# Point mutations in a minibinder against a phage gp6-like connector protein

The binder covered a helical surface of the phage gp6-like head-tail connector protein from Bacillota, where exposed aliphatic side chains lay among charged ones. Two helices of the 64-residue minibinder rested against this surface.

Target sequence: MALVTWERYSSLYSGIKDEDQFEIAEQKAELEVARVIGAIHWAELPKDISGEFYAGQLCDCICKVIDYQVQAGSKAGKGITSASNDGYSESYAIVKQSEAVEELDANIRAWLSGTGLVRAY

Starting binder sequence: MSREKKVENFLEMAGYLASKARRDGDDYIKSGMTEGALREFIDYINLFRSVFDMITEKLKRELQ

All structures and changes in binding described here were computed, and none was measured. Each design was compared with the parent sequence, the best one up to that point, and a mutation was carried forward only where stated.

## Phe48→Val

Binder Phe48, in helix 2, rested against target Leu31. The valine variant was predicted to bind the target worse. It gave no reliable pose, but valine was probably too short to replace the ring.

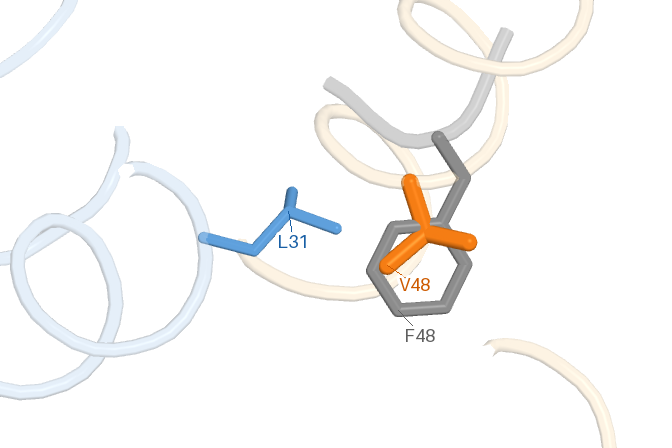
Phe48→Val beside target Leu31, with the old side chain in gray, the new one in orange and target residues in blue. These views use one predicted model apiece and draw its polar contacts as dashes; the discussion ignores those that don't recur across predictions.

## Glu12→Trp

Binder Glu12, in helix 1, touched target Ile24 and Lys28, forming a salt bridge with the lysine. Basically, tryptophan pushed predicted binding sharply downward. Its placement was uncertain, though a neutral ring could not have kept the charge pair.

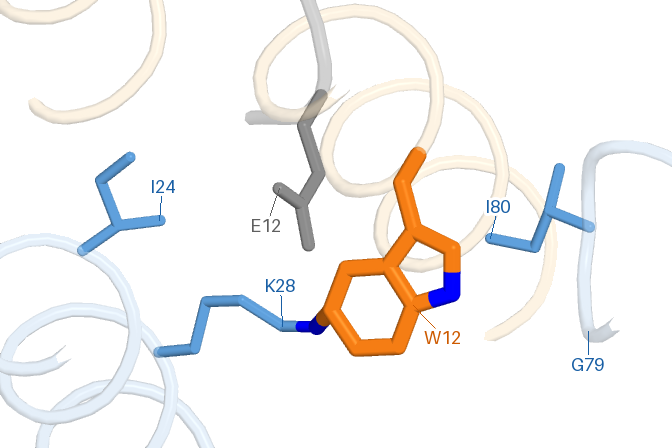
Glu12→Trp with target Ile24, Lys28, Gly79 and Ile80.

## Glu12→Phe

Phenylalanine replaced the same glutamate beside target Ile24 and Lys28. This variant's modelled affinity was far lower than the parent's. No dependable pose emerged, but the failure of two different rings pointed to the lost salt bridge.

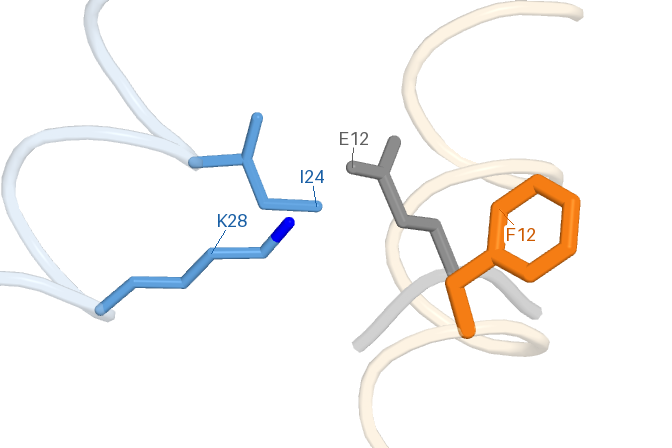
Glu12→Phe laid onto the parent's pose, with target Ile24 and Lys28.

## Tyr16→Lys

Binder Tyr16, in helix 1, lay against target Lys28 and hydrogen-bonded to target Glu32. The lysine variant was expected to bind much worse. The complex was poorly defined; presumably the ring's packing was missed, and a positive charge sat badly beside target Lys28.

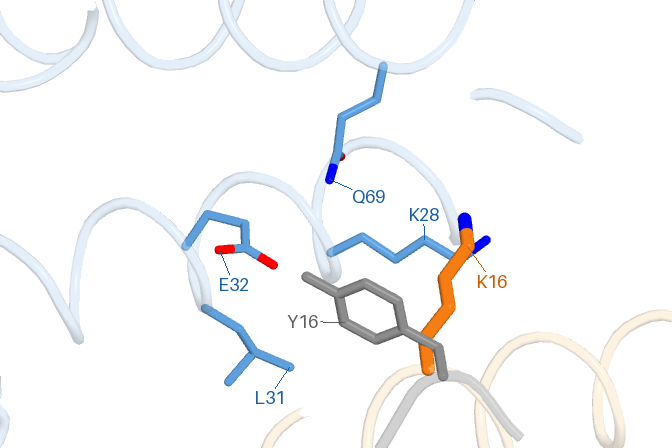
Tyr16→Lys laid onto the parent's pose, with target Lys28, Leu31, Glu32 and Gln69.

## Gly15→Ala

Binder Gly15, in helix 1, had no consistent contact with the target. Alanine left predicted binding basically where it was. It made no lasting contact either, and its greater preference for helices apparently mattered little here.

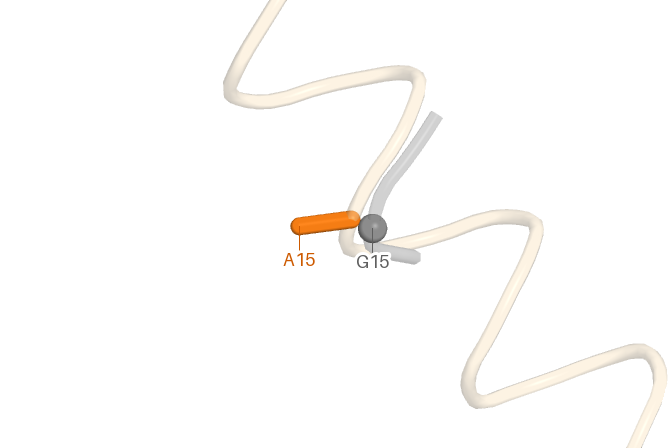
Gly15→Ala, with no target residue close enough to be drawn.

## Arg23→Trp

Binder Arg23, in helix 1, touched target Val101 and sat near the like charge of target Arg35. With tryptophan, computed affinity was lower than the parent's. No trustworthy pose resulted, but a flexible, charged side chain seemed to suit this spot better than a rigid ring, despite the possible repulsion.

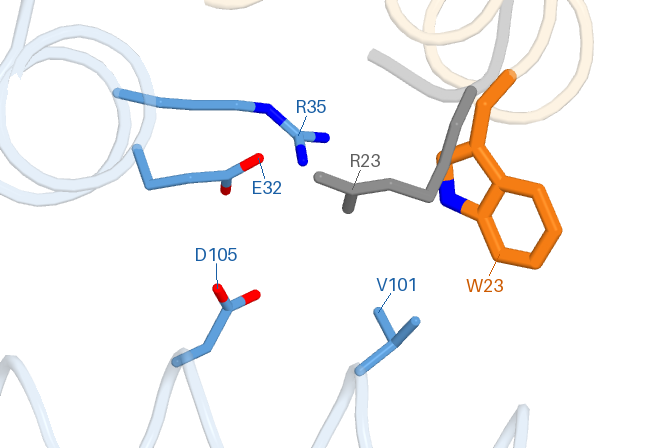
Arg23→Trp with target Glu32, Arg35, Val101 and Asp105.

## Leu47→Glu

Binder Leu47, in helix 2, nestled against target Ala39 and Trp42. The glutamate variant bound worse in the prediction. Its contacts could not be assigned, though burying a carboxylate against these nonpolar residues was probably costly.

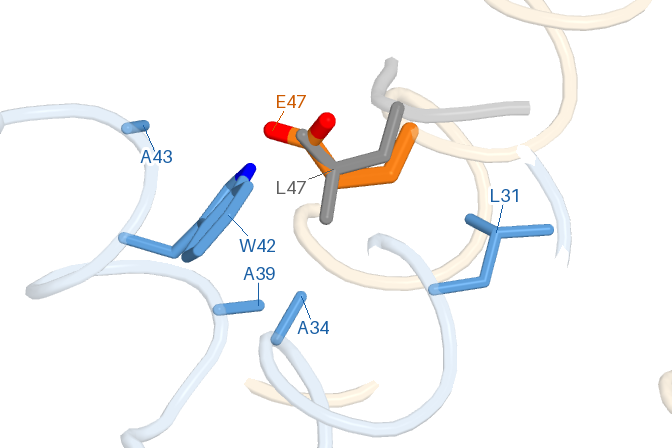
Leu47→Glu with target Leu31, Ala34, Ala39, Trp42 and Ala43.

## Leu47→Phe

Phenylalanine replaced the same leucine next to target Ala39 and Trp42. The mutation pushed modelled binding downward. The pose was again uncertain, but hydrophobicity alone appeared insufficient, and leucine's size and shape probably mattered too.

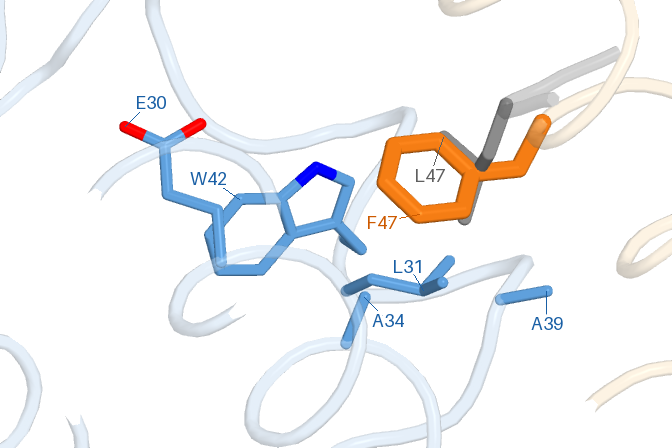
Leu47→Phe with target Glu30, Leu31, Ala34, Ala39 and Trp42.

## Lys20→Leu

Binder Lys20, in helix 1, touched target Leu31 and formed a salt bridge with target Glu32, while lying close to the positive target Arg35. The leucine variant's predicted affinity was higher, and it became the parent sequence.

Leu20 kept the contact with target Leu31. Elsewhere, binder Tyr16 gained a hydrogen bond to target Gln69, and binder Tyr44 gained one to the backbone of target Leu31 along with a contact to target Ala34. Binder Met13 lost touch with target Lys28. Nonpolar packing and relief of repulsion plausibly outweighed the lysine's salt bridge, especially as binder Arg23 paired with target Glu32 in this design.

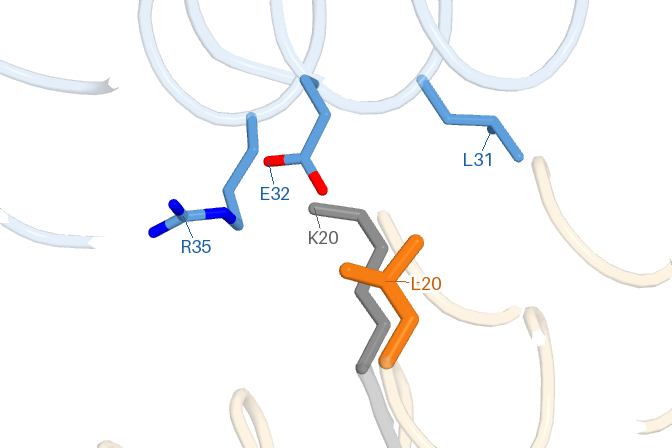
Lys20→Leu with target Leu31, Glu32 and Arg35.

## Arg23→Val

In the new parent, binder Arg23 bridged to target Glu32 while still touching target Val101 and lying near target Arg35. The valine variant was predicted to bind far worse. It could not be placed reliably. Like tryptophan, valine lacked arginine's combination of reach and charge, which may explain both losses.

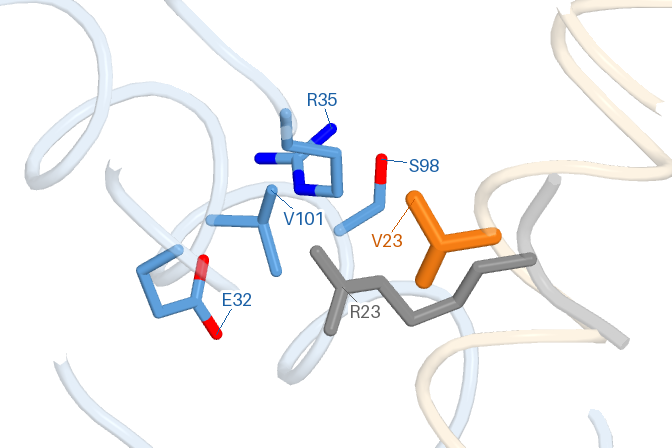
Arg23→Val with target Glu32, Arg35, Ser98 and Val101.

## Leu47→Phe with Leu20 present

Binder Leu47 still lay against target Ala39 and Trp42 when phenylalanine was tried again. This time the mutation drove computed binding steeply downward. There was no dependable pose, but losses in two backgrounds suggested that the ring fitted this site poorly.

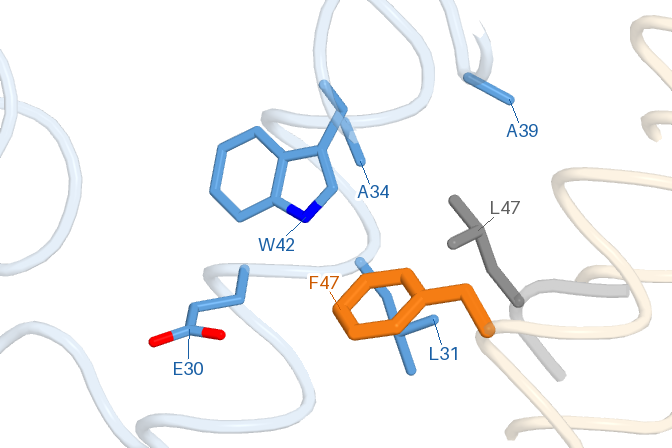
Leu47→Phe near target Glu30, Leu31, Ala34, Ala39 and Trp42.

## Leu20→Asn

Binder Leu20, which leaned on target Leu31, was changed to the similarly sized but polar asparagine. Modelled affinity fell below the parent's.

Asn20 hydrogen-bonded to target Arg35 but no longer touched target Leu31. Binder Arg23 gained contact with target Arg35, and binder Glu12 lost contact with target Ile24. The new hydrogen bond apparently did not repay the lost hydrophobic packing.

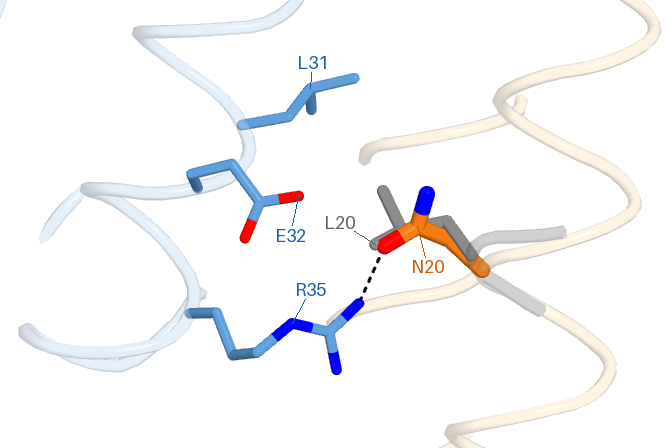
Leu20→Asn with target Leu31, Glu32 and Arg35.

## Met13→Trp

Binder Met13, in helix 1, fitted against target Ile24 and Gln27. The tryptophan variant was expected to bind much worse. Its arrangement was unresolved; a bulky indole may have been unable to fit where flexible methionine did.

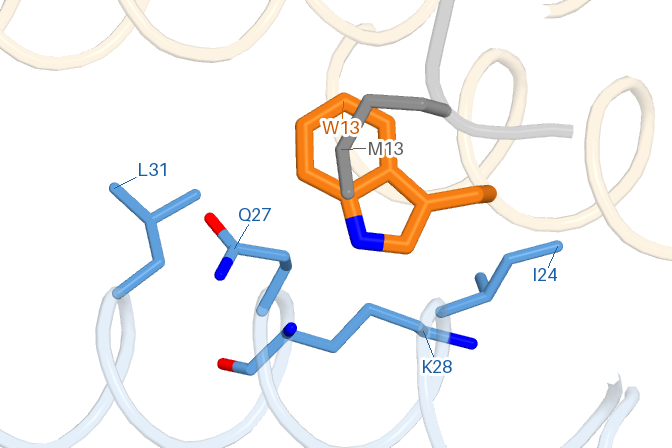
Met13→Trp with target Ile24, Gln27, Lys28 and Leu31.

## Asn9→Tyr

Binder Asn9, in helix 1, touched target Ile24. Tyrosine moved predicted binding downward. The ring reached target Glu23 as well as Ile24, while contact with target Gln27 passed from binder Met54 to binder Val51. These contacts did not explain the loss.

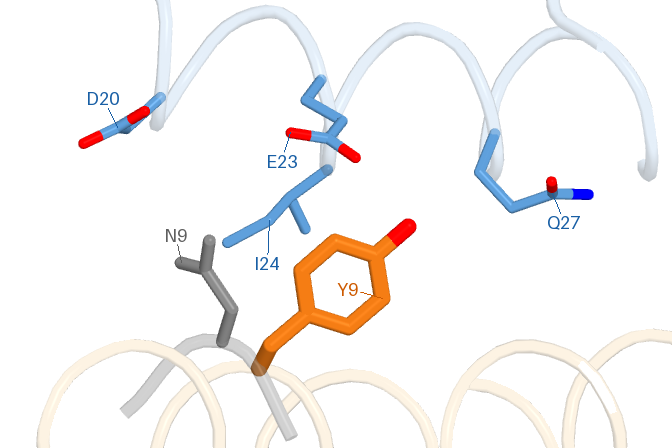
Asn9→Tyr with target Asp20, Glu23, Ile24 and Gln27.

## Leu17→Val

Binder Leu17, in helix 1, only grazed target Leu31. The valine variant's computed affinity was far below the parent's. No reliable pose emerged, and so faint a contact hardly explained the drop. Valine, shorter and less suited to helices, may have disturbed the binder's own fold.

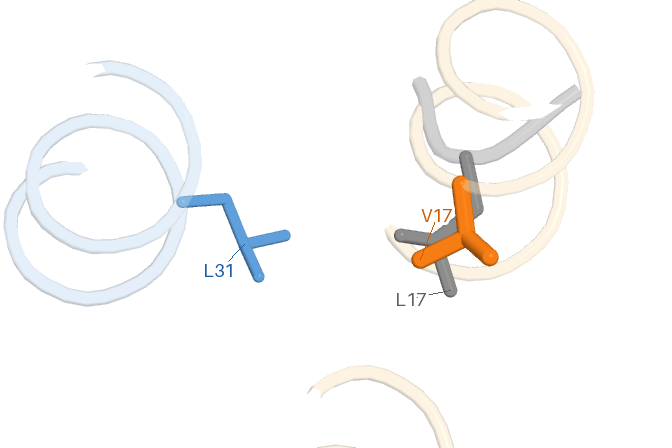
Leu17→Val with target Leu31.

## Tyr44→Asn

Binder Tyr44, in helix 2, hydrogen-bonded to the backbone of target Leu31 and lay against target Ala34, Arg35 and Ala39. The asparagine variant was predicted to bind better and became the parent sequence, retaining Leu20.

Asn44 merely brushed target Ala39, but binder Leu17 now settled against target Leu31, and binder Leu20 and Phe48 both reached target Arg35. Binder Leu47 lost contact with target Trp42, as did binder Met54 with target Gln27. Removing the large ring may have let its neighbours sit closer to the target.

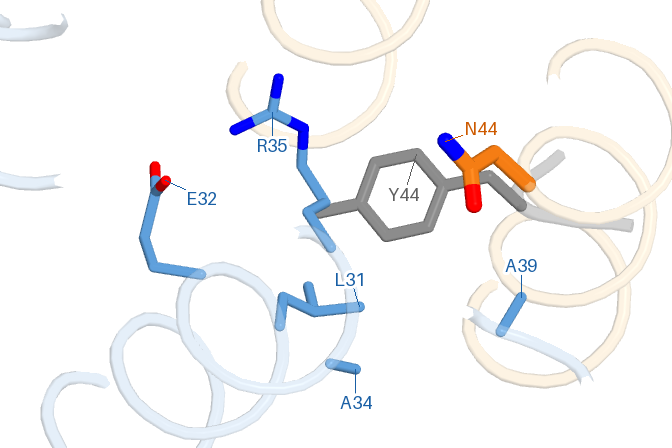
Tyr44→Asn with target Leu31, Glu32, Ala34, Arg35 and Ala39.

## Phe48→Tyr

Binder Phe48 now touched both target Leu31 and Arg35. Tyrosine pushed modelled binding upward, and the mutation was kept. Tyr48 preserved both contacts and added a hydrogen bond to target Arg35. The hydroxyl probably helped because it supplied a polar partner without giving up the ring, which valine had removed.

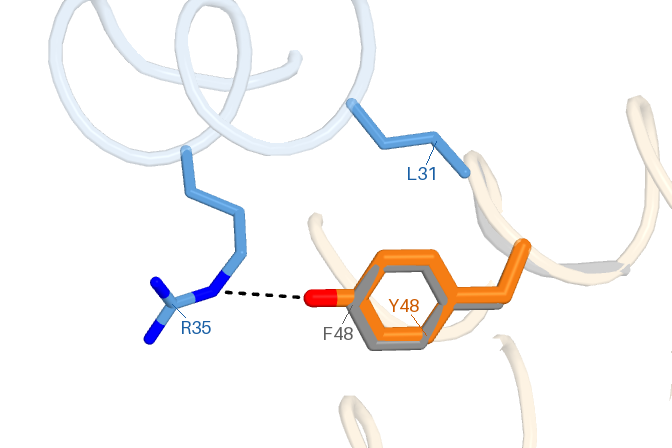
Phe48→Tyr with target Leu31 and Arg35.

## Lys20→Leu/Tyr44→Asn/Phe48→Tyr

The best design overall carried these three mutations. It was predicted to bind far better than the starting sequence, with a confidently modelled interface.

Final binder sequence: MSREKKVENFLEMAGYLASLARRDGDDYIKSGMTEGALREFIDNINLYRSVFDMITEKLKRELQ

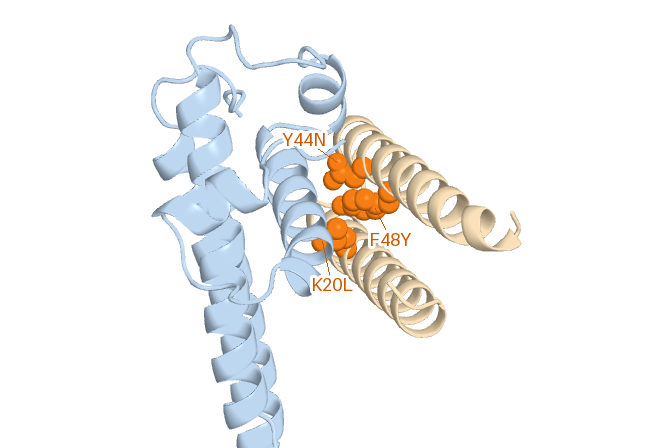
The whole Lys20→Leu/Tyr44→Asn/Phe48→Tyr complex, with the target in pale blue, the binder in pale orange and the mutated side chains as orange spheres.

## What this target wanted from a binder

The predictions favored a hydrophobic centre around target Leu31, supplied by binder Tyr16, Leu17, Leu20, Leu47 and Tyr48. Near target Arg35, they preferred leucine to lysine or asparagine at binder position 20, a ring able to hydrogen-bond at 48, and the smaller asparagine to tyrosine at 44.

Around that centre they favored complementary polar groups: binder Glu12 for target Lys28, binder Arg23 for target Glu32, and binder Tyr16 for target Glu32 and Gln69. Binder Asp24 and Lys58 also formed salt bridges, with target Arg35 and Glu23 respectively, but were never varied.

On the binder, the predictions argued against large rings at positions 9, 12, 13, 23 and 47, valine at 17, 23 and 48, lysine at 16 and glutamate at 47.